# Engineering a nanobody against a Burkholderiaceae acylphosphatase

The target is a Burkholderiaceae acylphosphatase, or possibly one domain of it: MNVKRLTVYANPGSLRVVAVWKSLIEHRAQVCGWSAHVNNAGGRESLSVDLVDCPAERLAIISAALSAGPMTVLTSDAESTIRSS

The starting nanobody, numbered sequentially along its chain: QVQLQESGGGLVQAGGSLRLSCTTSGLTNVPYIASWFRQAPGEEREFVGAIDSNGNDADYADSVKGRFTISRDNAKNTFYLQMNSLKTEDTAVYYCAALILKGSAPDKAPMYWGQGTQVTVSS

Predicted structure:
Amino acid sequence: MNVKRLTVYANPGSLRVVAVWKSLIEHRAQVCGWSAHVNNAGGRESLSVDLVDCPAERLAIISAALSAGPMTVLTSDAESTIRSS
Amino acid sequence: QVQLQESGGGLVQAGGSLRLSCTTSGLTNVPYIASWFRQAPGEEREFVGAIDSNGNDADYADSVKGRFTISRDNAKNTFYLQMNSLKTEDTAVYYCAALILKGSAPDKAPMYWGQGTQVTVSS
Repeated sequence: MNVKRLTVYANPGSLRVVAVWKSLIEHRAQVCGWSAHVNNAGGRESLSVDLVDCPAERLAIISAALSAGPMTVLTSDAESTIRSS
Repeated sequence: QVQLQESGGGLVQAGGSLRLSCTTSGLTNVPYIASWFRQAPGEEREFVGAIDSNGNDADYADSVKGRFTISRDNAKNTFYLQMNSLKTEDTAVYYCAALILKGSAPDKAPMYWGQGTQVTVSS
């Protein structure tokens, strides 16, 4: 199983969890984990969602849909880590 | 100690309206997403809609959009599903749910569920 992580950040009061859930359901993403927390450095809120066997193209579509709003979207692949030089 | 209880289910004729309520306890001043799901016999539970913690942003499954409305009254610790223009296909057990926004473990989301209320739409 391949696990990918989608993380969204927003200013306080702007985290649109509803939009994240709807987008995941519409694209039939299978969620195996998630967490929401306040990042007190800079006052931002975040939501991380772990997706099982989500094709990279589907993840990109979800990310693009969510990036049209007030949230910053990051994705990562649990299988690989780009090493910094 | 978090509890959710649905009420307002019942029998209604197609084209009719029904309002479901979900009364919460243990969530005072806890930010959460209020949501509704439903499950028909022999089917998987499906998303109906959700509304954010302040009541300002809502979204719905395409099958109910334009007919169903979620609202919340945080002072009464209650949120609602207004169902209009009901169809026989809307027959299901309806569940309210609360998705807690903060303080969760990294790989777990605390989501609390009611026990369900039956909605039956007759032709």

Every structure and every verdict on binding below comes from computation, not from measurement.

## CDR3 beside target W21

With M111L, the binder is predicted to bind about as well as before. The CDR3 methionine has no steady partner, whereas the leucine rests against target W21. This added hydrophobic contact brings no clear benefit, so the parent sequence, the best design so far, is unchanged.

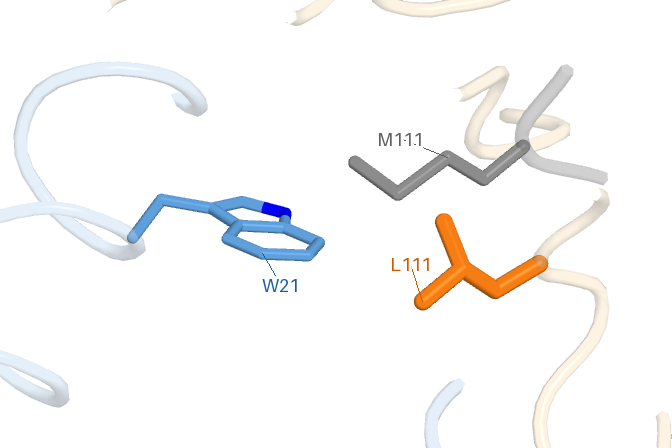
M111L beside target W21, with the old side chain gray, the new one orange and the target residue blue. In every panel, a dashed line is a polar contact in that particular model; the description keeps to bonds found in a majority of the models.

## CDR2 and CDR1 along the target helix

If you make D57L, predicted binding goes down. Binder D57, in CDR2, forms a salt bridge with target R16. Leucine is similar in size but uncharged, and the mutant cannot be placed reliably on the target, which suggests that the acidic group matters. Aspartate stays.

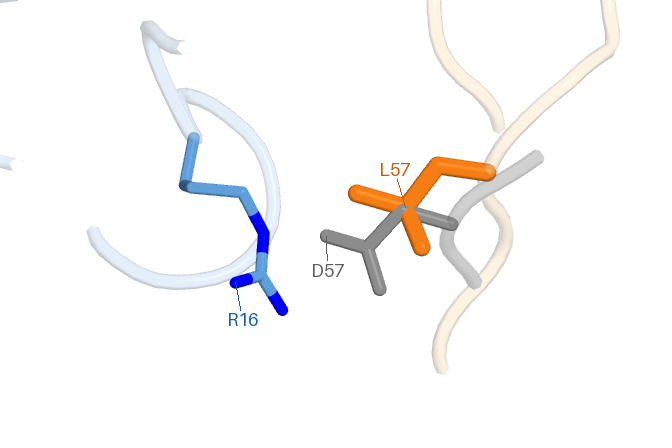
D57L with target R16.

The D57E mutant is expected to be comparable to the parent sequence. The binder shifts, and in place of the salt bridge, glutamate lies against target R16 and V18 and hydrogen bonds to the backbone of V17, V18 and A19. These residues begin a helix, where exposed backbone NH groups generally welcome a carboxylate. The replacement is tolerated but not adopted.

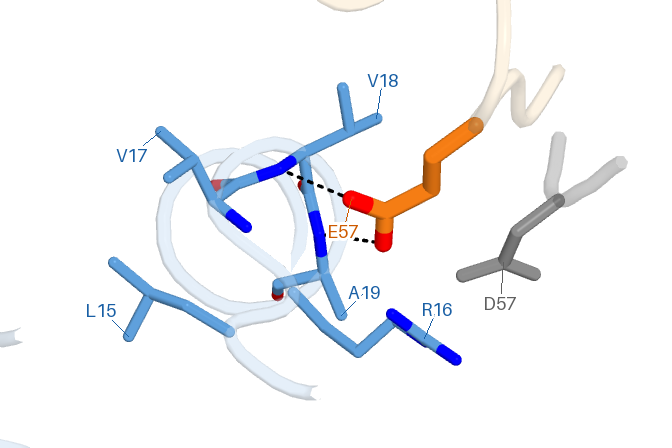
D57E with target L15, R16, V17, V18 and A19.

As for D59T, the binder ends up with weaker predicted binding. In CDR2, D59 lies against target K22 and pairs with its charge. Neutral threonine cannot form that salt bridge, a plausible cause of the loss, although the mutant's position on the target is uncertain. D59 is retained.

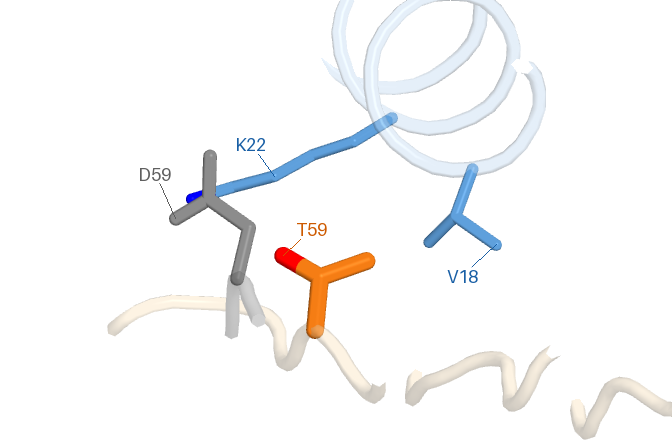
D59T with target V18 and K22.

Make P31L/D52L, and predicted binding goes up. Binder D52 only grazes target V18, but in the shifted complex L52 settles against V17, and binder D57 gains contact with V18. Position 31, in CDR1, has no steady partner before or after. Leucine probably suits the target valines better than aspartate does, but neither replacement is tested alone. Both enter the parent sequence.

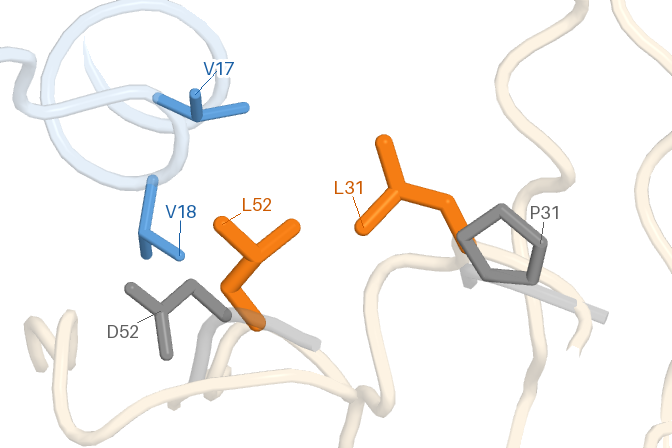
P31L/D52L with target V17 and V18, the old binder laid onto the new pose.

The A58T mutant is a stronger predicted binder and becomes the parent sequence. Both alanine and threonine merely brush target V18 from CDR2. The differences lie elsewhere: binder S35 and A50 come against target W21, while binder D57 loses its salt bridge with target R16. Threonine may therefore act indirectly, by adjusting how the binder sits.

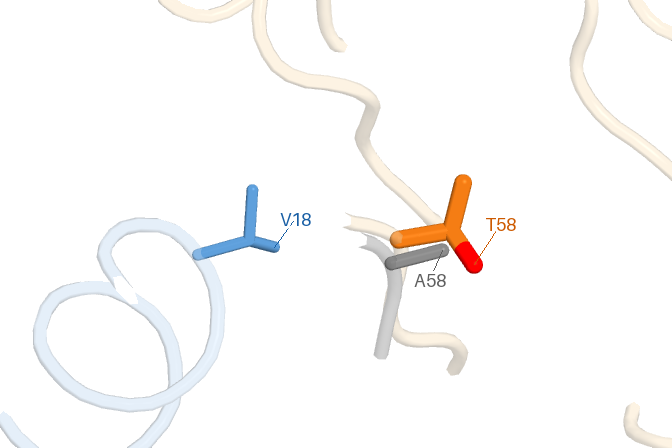
A58T with target V18.

With L31W/A50D, the binder is predicted to bind far worse, and the pair is discarded. In the current parent sequence, binder L31 contacts target V38, and binder A50 contacts target W21. The mutant yields no dependable complex. Tryptophan could crowd the first site, or aspartate could bury a charge at the second, but the effects cannot be separated.

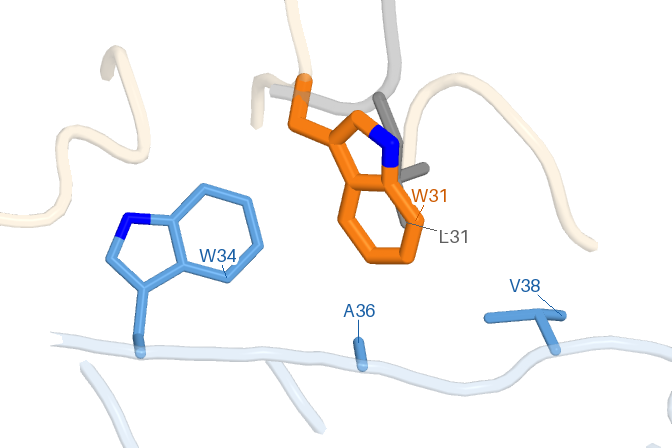
L31W with target W34, A36 and V38.

If you make I33V, modelled binding falls. This CDR1 isoleucine nestles against target V17 and W21, whereas valine, one carbon smaller, only skims V17 and V18. Binder D57 regains its salt bridge with target R16, but that apparently cannot offset the lost packing. I33 stays.

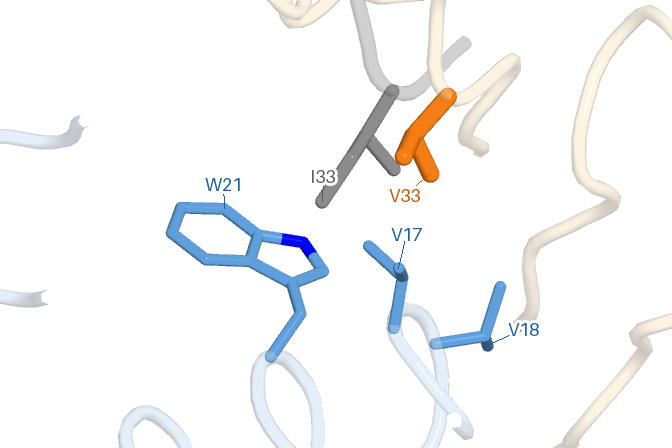
I33V with target V17, V18 and W21.

The D59Y mutant is a far weaker predicted binder than the parent sequence and is dropped. Binder D59 contacts target V18 and forms a salt bridge with K22; with tyrosine, no reliable arrangement emerges. Both a small and a large neutral residue now fare worse here, pointing to a need for the charge, with bulk perhaps adding to the penalty.

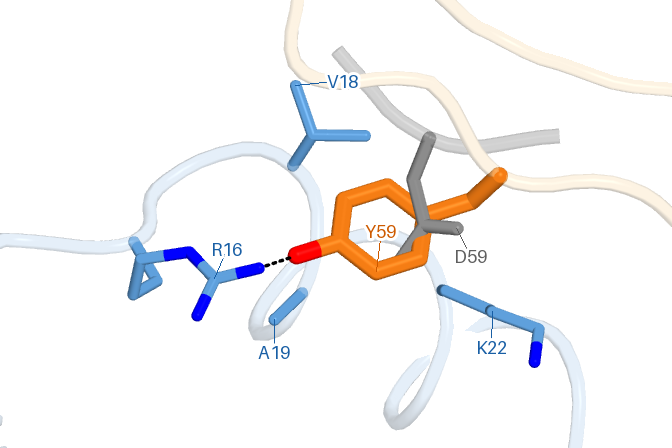
D59Y with target R16, V18, A19 and K22.

As for T58D, the binder is expected to bind worse. Aspartate touches target V18 as lightly as threonine does, but binder S35 and A50 lose their contacts with target W21. These are the contacts that arrive with A58T, which supports an indirect role for position 58. Threonine is kept.

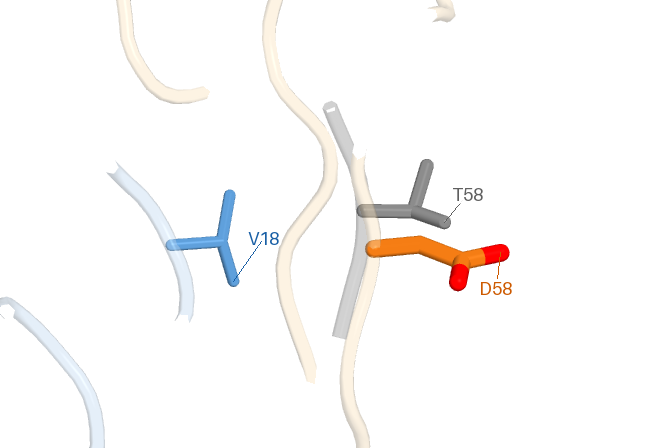
T58D with target V18.

## CDR3 and CDR1 around target W21 and W34

Make I51F/L99M, and predicted binding declines. Binder position 51, in CDR2, remains at the fringe of target V18, and the CDR3 methionine meets target W21 and W34 just as leucine does. The contacts do not explain the loss or assign it to either replacement. Neither is kept.

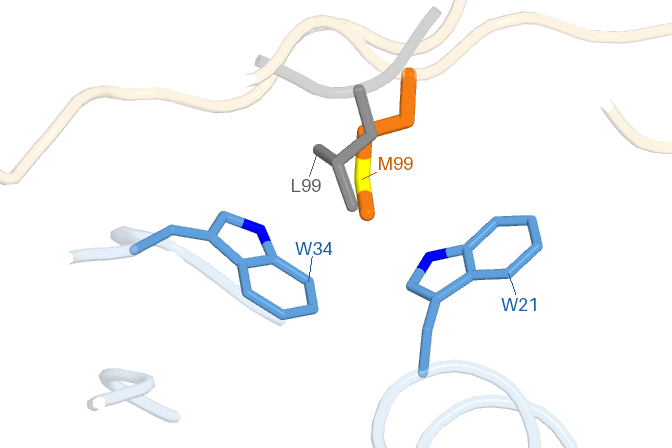
L99M with target W21 and W34.

The binder with S35T is predicted to roughly match the parent sequence. Its CDR1 serine sits against target W21; threonine hydrogen bonds to that residue, while binder A50 loses touch with it. The gain and loss may cancel, and serine remains.

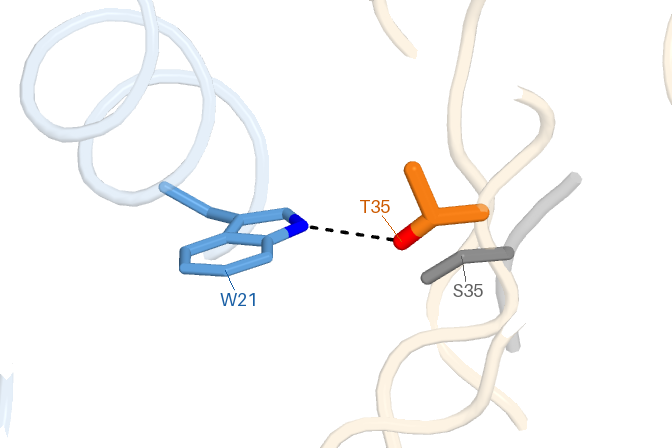
Binder S35T with target W21.

With D107E, predicted binding ends up about where it was. The CDR3 aspartate has no steady target contact, and the longer glutamate only just reaches target C32 and G33. So marginal an approach probably adds little, and it is not carried forward.

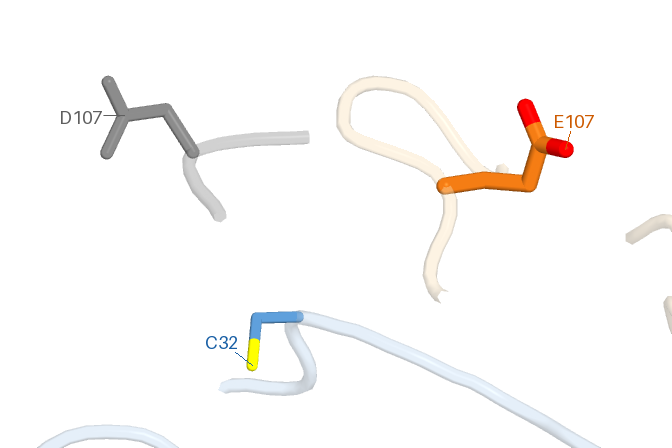
D107E with target C32, the old binder laid onto the new pose.

If you make P110R, computed binding stays put. Neither residue at this CDR3 position engages the target steadily, which may be why exchanging a rigid ring for a long, charged chain matters so little. The parent sequence keeps proline.

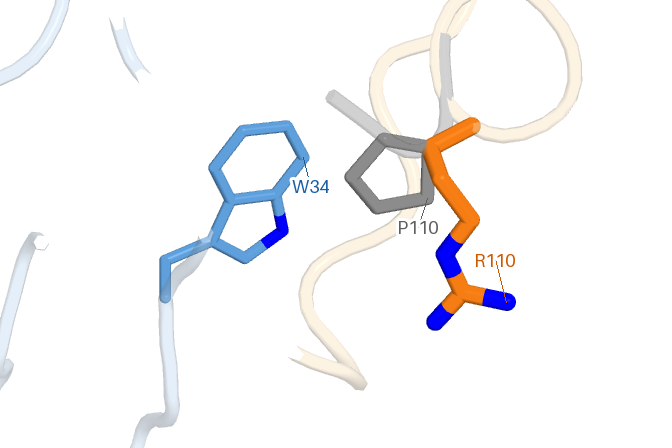
P110R with target W34.

The S35Y mutant is a far weaker predicted binder and is set aside. Binder S35 fits against target W21, but the tyrosine version cannot be positioned with confidence. Since threonine is tolerated, the likely problem is too little room for an aromatic ring.

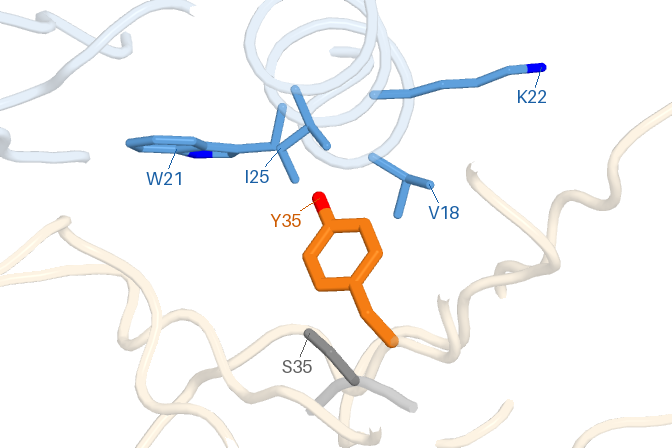
Binder S35Y with target V18, W21, K22 and I25.

As for I33W, the binder is predicted to bind far worse. Isoleucine fits against target V17 and W21, while tryptophan leaves the complex unresolved. With valine apparently too small and tryptophan probably too large, this position seems to demand a close fit. I33 is retained.

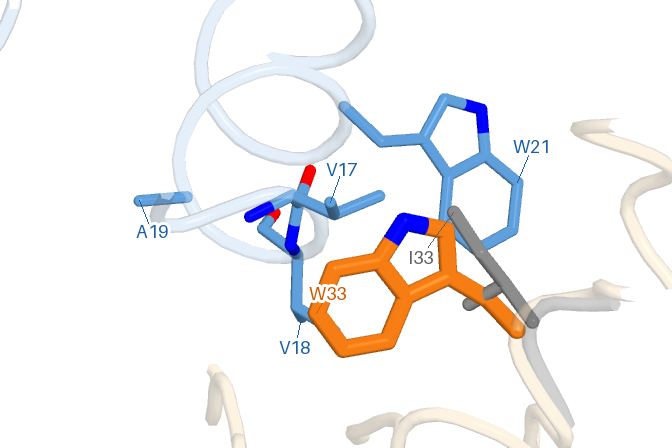
I33W with target V17, V18, A19 and W21, the mutant laid onto the earlier design's pose.

Make L101E, and predicted binding rises sharply. The CDR3 leucine contacts target W34; glutamate lies along target W34 and S35 and hydrogen bonds to the backbone of A36. The binder shifts, bringing its L31 and I33 against target W34. Binder S35 trades packing for a hydrogen bond to target W21, and binder A50 loses its contact there.

Glutamate plausibly suits this strand because its methylene groups preserve nonpolar contact while its tip can accept a hydrogen bond, which a leucine side chain cannot. L101E joins the parent sequence.

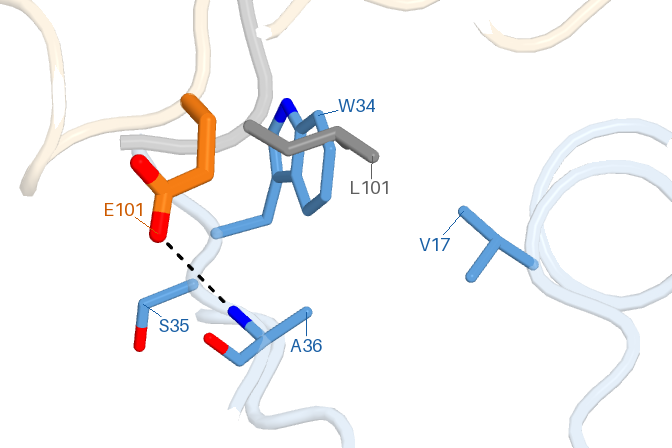
L101E with target V17, W34, S35 and A36.

## The start of the helix and the strand backbone

The D57A/I100L mutant is a far weaker predicted binder than this parent sequence and is rejected. Binder D57 lies against target R16 and V18 and hydrogen bonds to the backbone of V17 and V18, whereas alanine scarcely reaches V18. In CDR3, position 100 keeps its backbone hydrogen bond to target W34, though binder L99 loses contact with target V31. The missing carboxylate is a likely cause, but I100L may contribute.

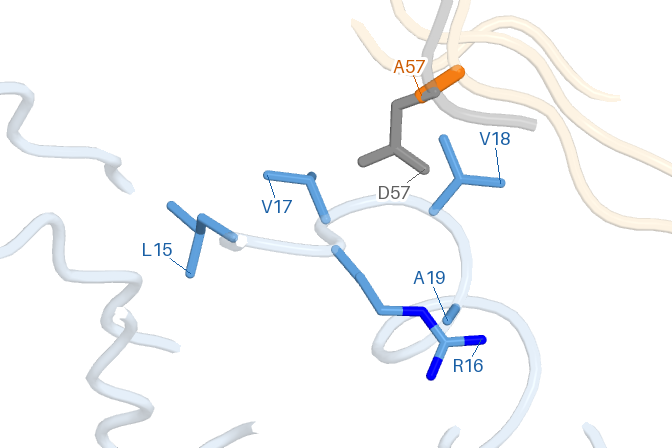
D57A with target L15, R16, V17, V18 and A19.

With D57F, the binder ends up far worse in predicted binding, and its placement becomes uncertain. A phenyl ring cannot reproduce aspartate's hydrogen bonds to the backbone of target V17 and V18. Only glutamate is tolerated among the replacements here, consistent with a need for a carboxylate. D57 stays.

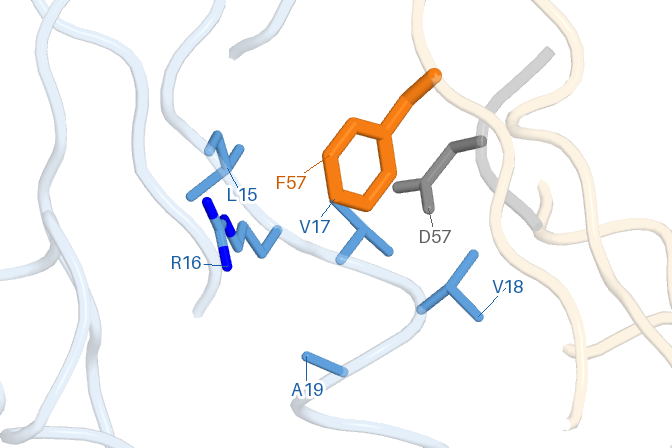
D57F with target L15, R16, V17, V18 and A19.

## The whole interface

The best design carries P31L/D52L/A58T/L101E. It has a confidently modelled interface and is predicted to bind far better than the starting nanobody.

Its sequence is: QVQLQESGGGLVQAGGSLRLSCTTSGLTNVLYIASWFRQAPGEEREFVGAILSNGNDTDYADSVKGRFTISRDNAKNTFYLQMNSLKTEDTAVYYCAALIEKGSAPDKAPMYWGQGTQVTVSS

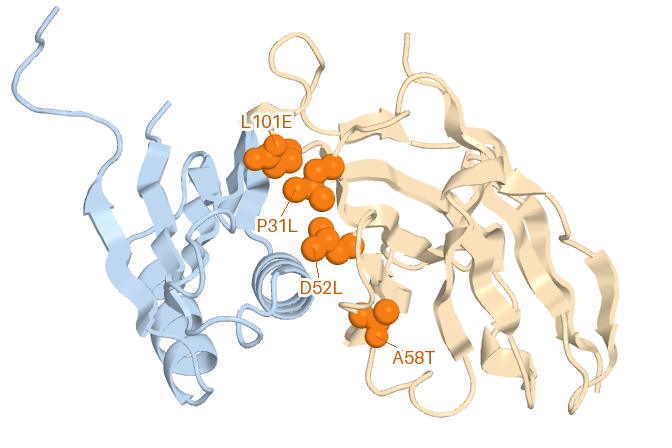
The final complex, with the target pale blue, the binder pale orange and side chains that differ from the start as orange spheres.

Along the target helix, the predictions favor acidic residues at binder positions 57 and 59, the first meeting the backbone of target V17 and V18 and the second pairing with K22. A salt bridge to target R16 appears dispensable. Threonine is preferred at binder position 58, probably indirectly. Leucines at binder positions 31 and 52, favored as a pair, meet target W34 and V17 respectively.

Around target W21 and W34, the predictions favor a medium-sized hydrophobic side chain at binder position 33, a small one at 35, and glutamate at 101 to reach the backbone of target A36. Binder L99 contacts both tryptophans, and CDR3 holds target W34 through backbone hydrogen bonds. Other contacts are modelled but untested: binder F37 and F47 cover target I25, while binder E44, D62 and K102 pair with target R28, K22 and D50 respectively.

The predictions disfavor removing the binder's charge at 57 or 59, shortening I33, placing aspartate at 58, and introducing large aromatic residues at 33, 35, 57 or 59.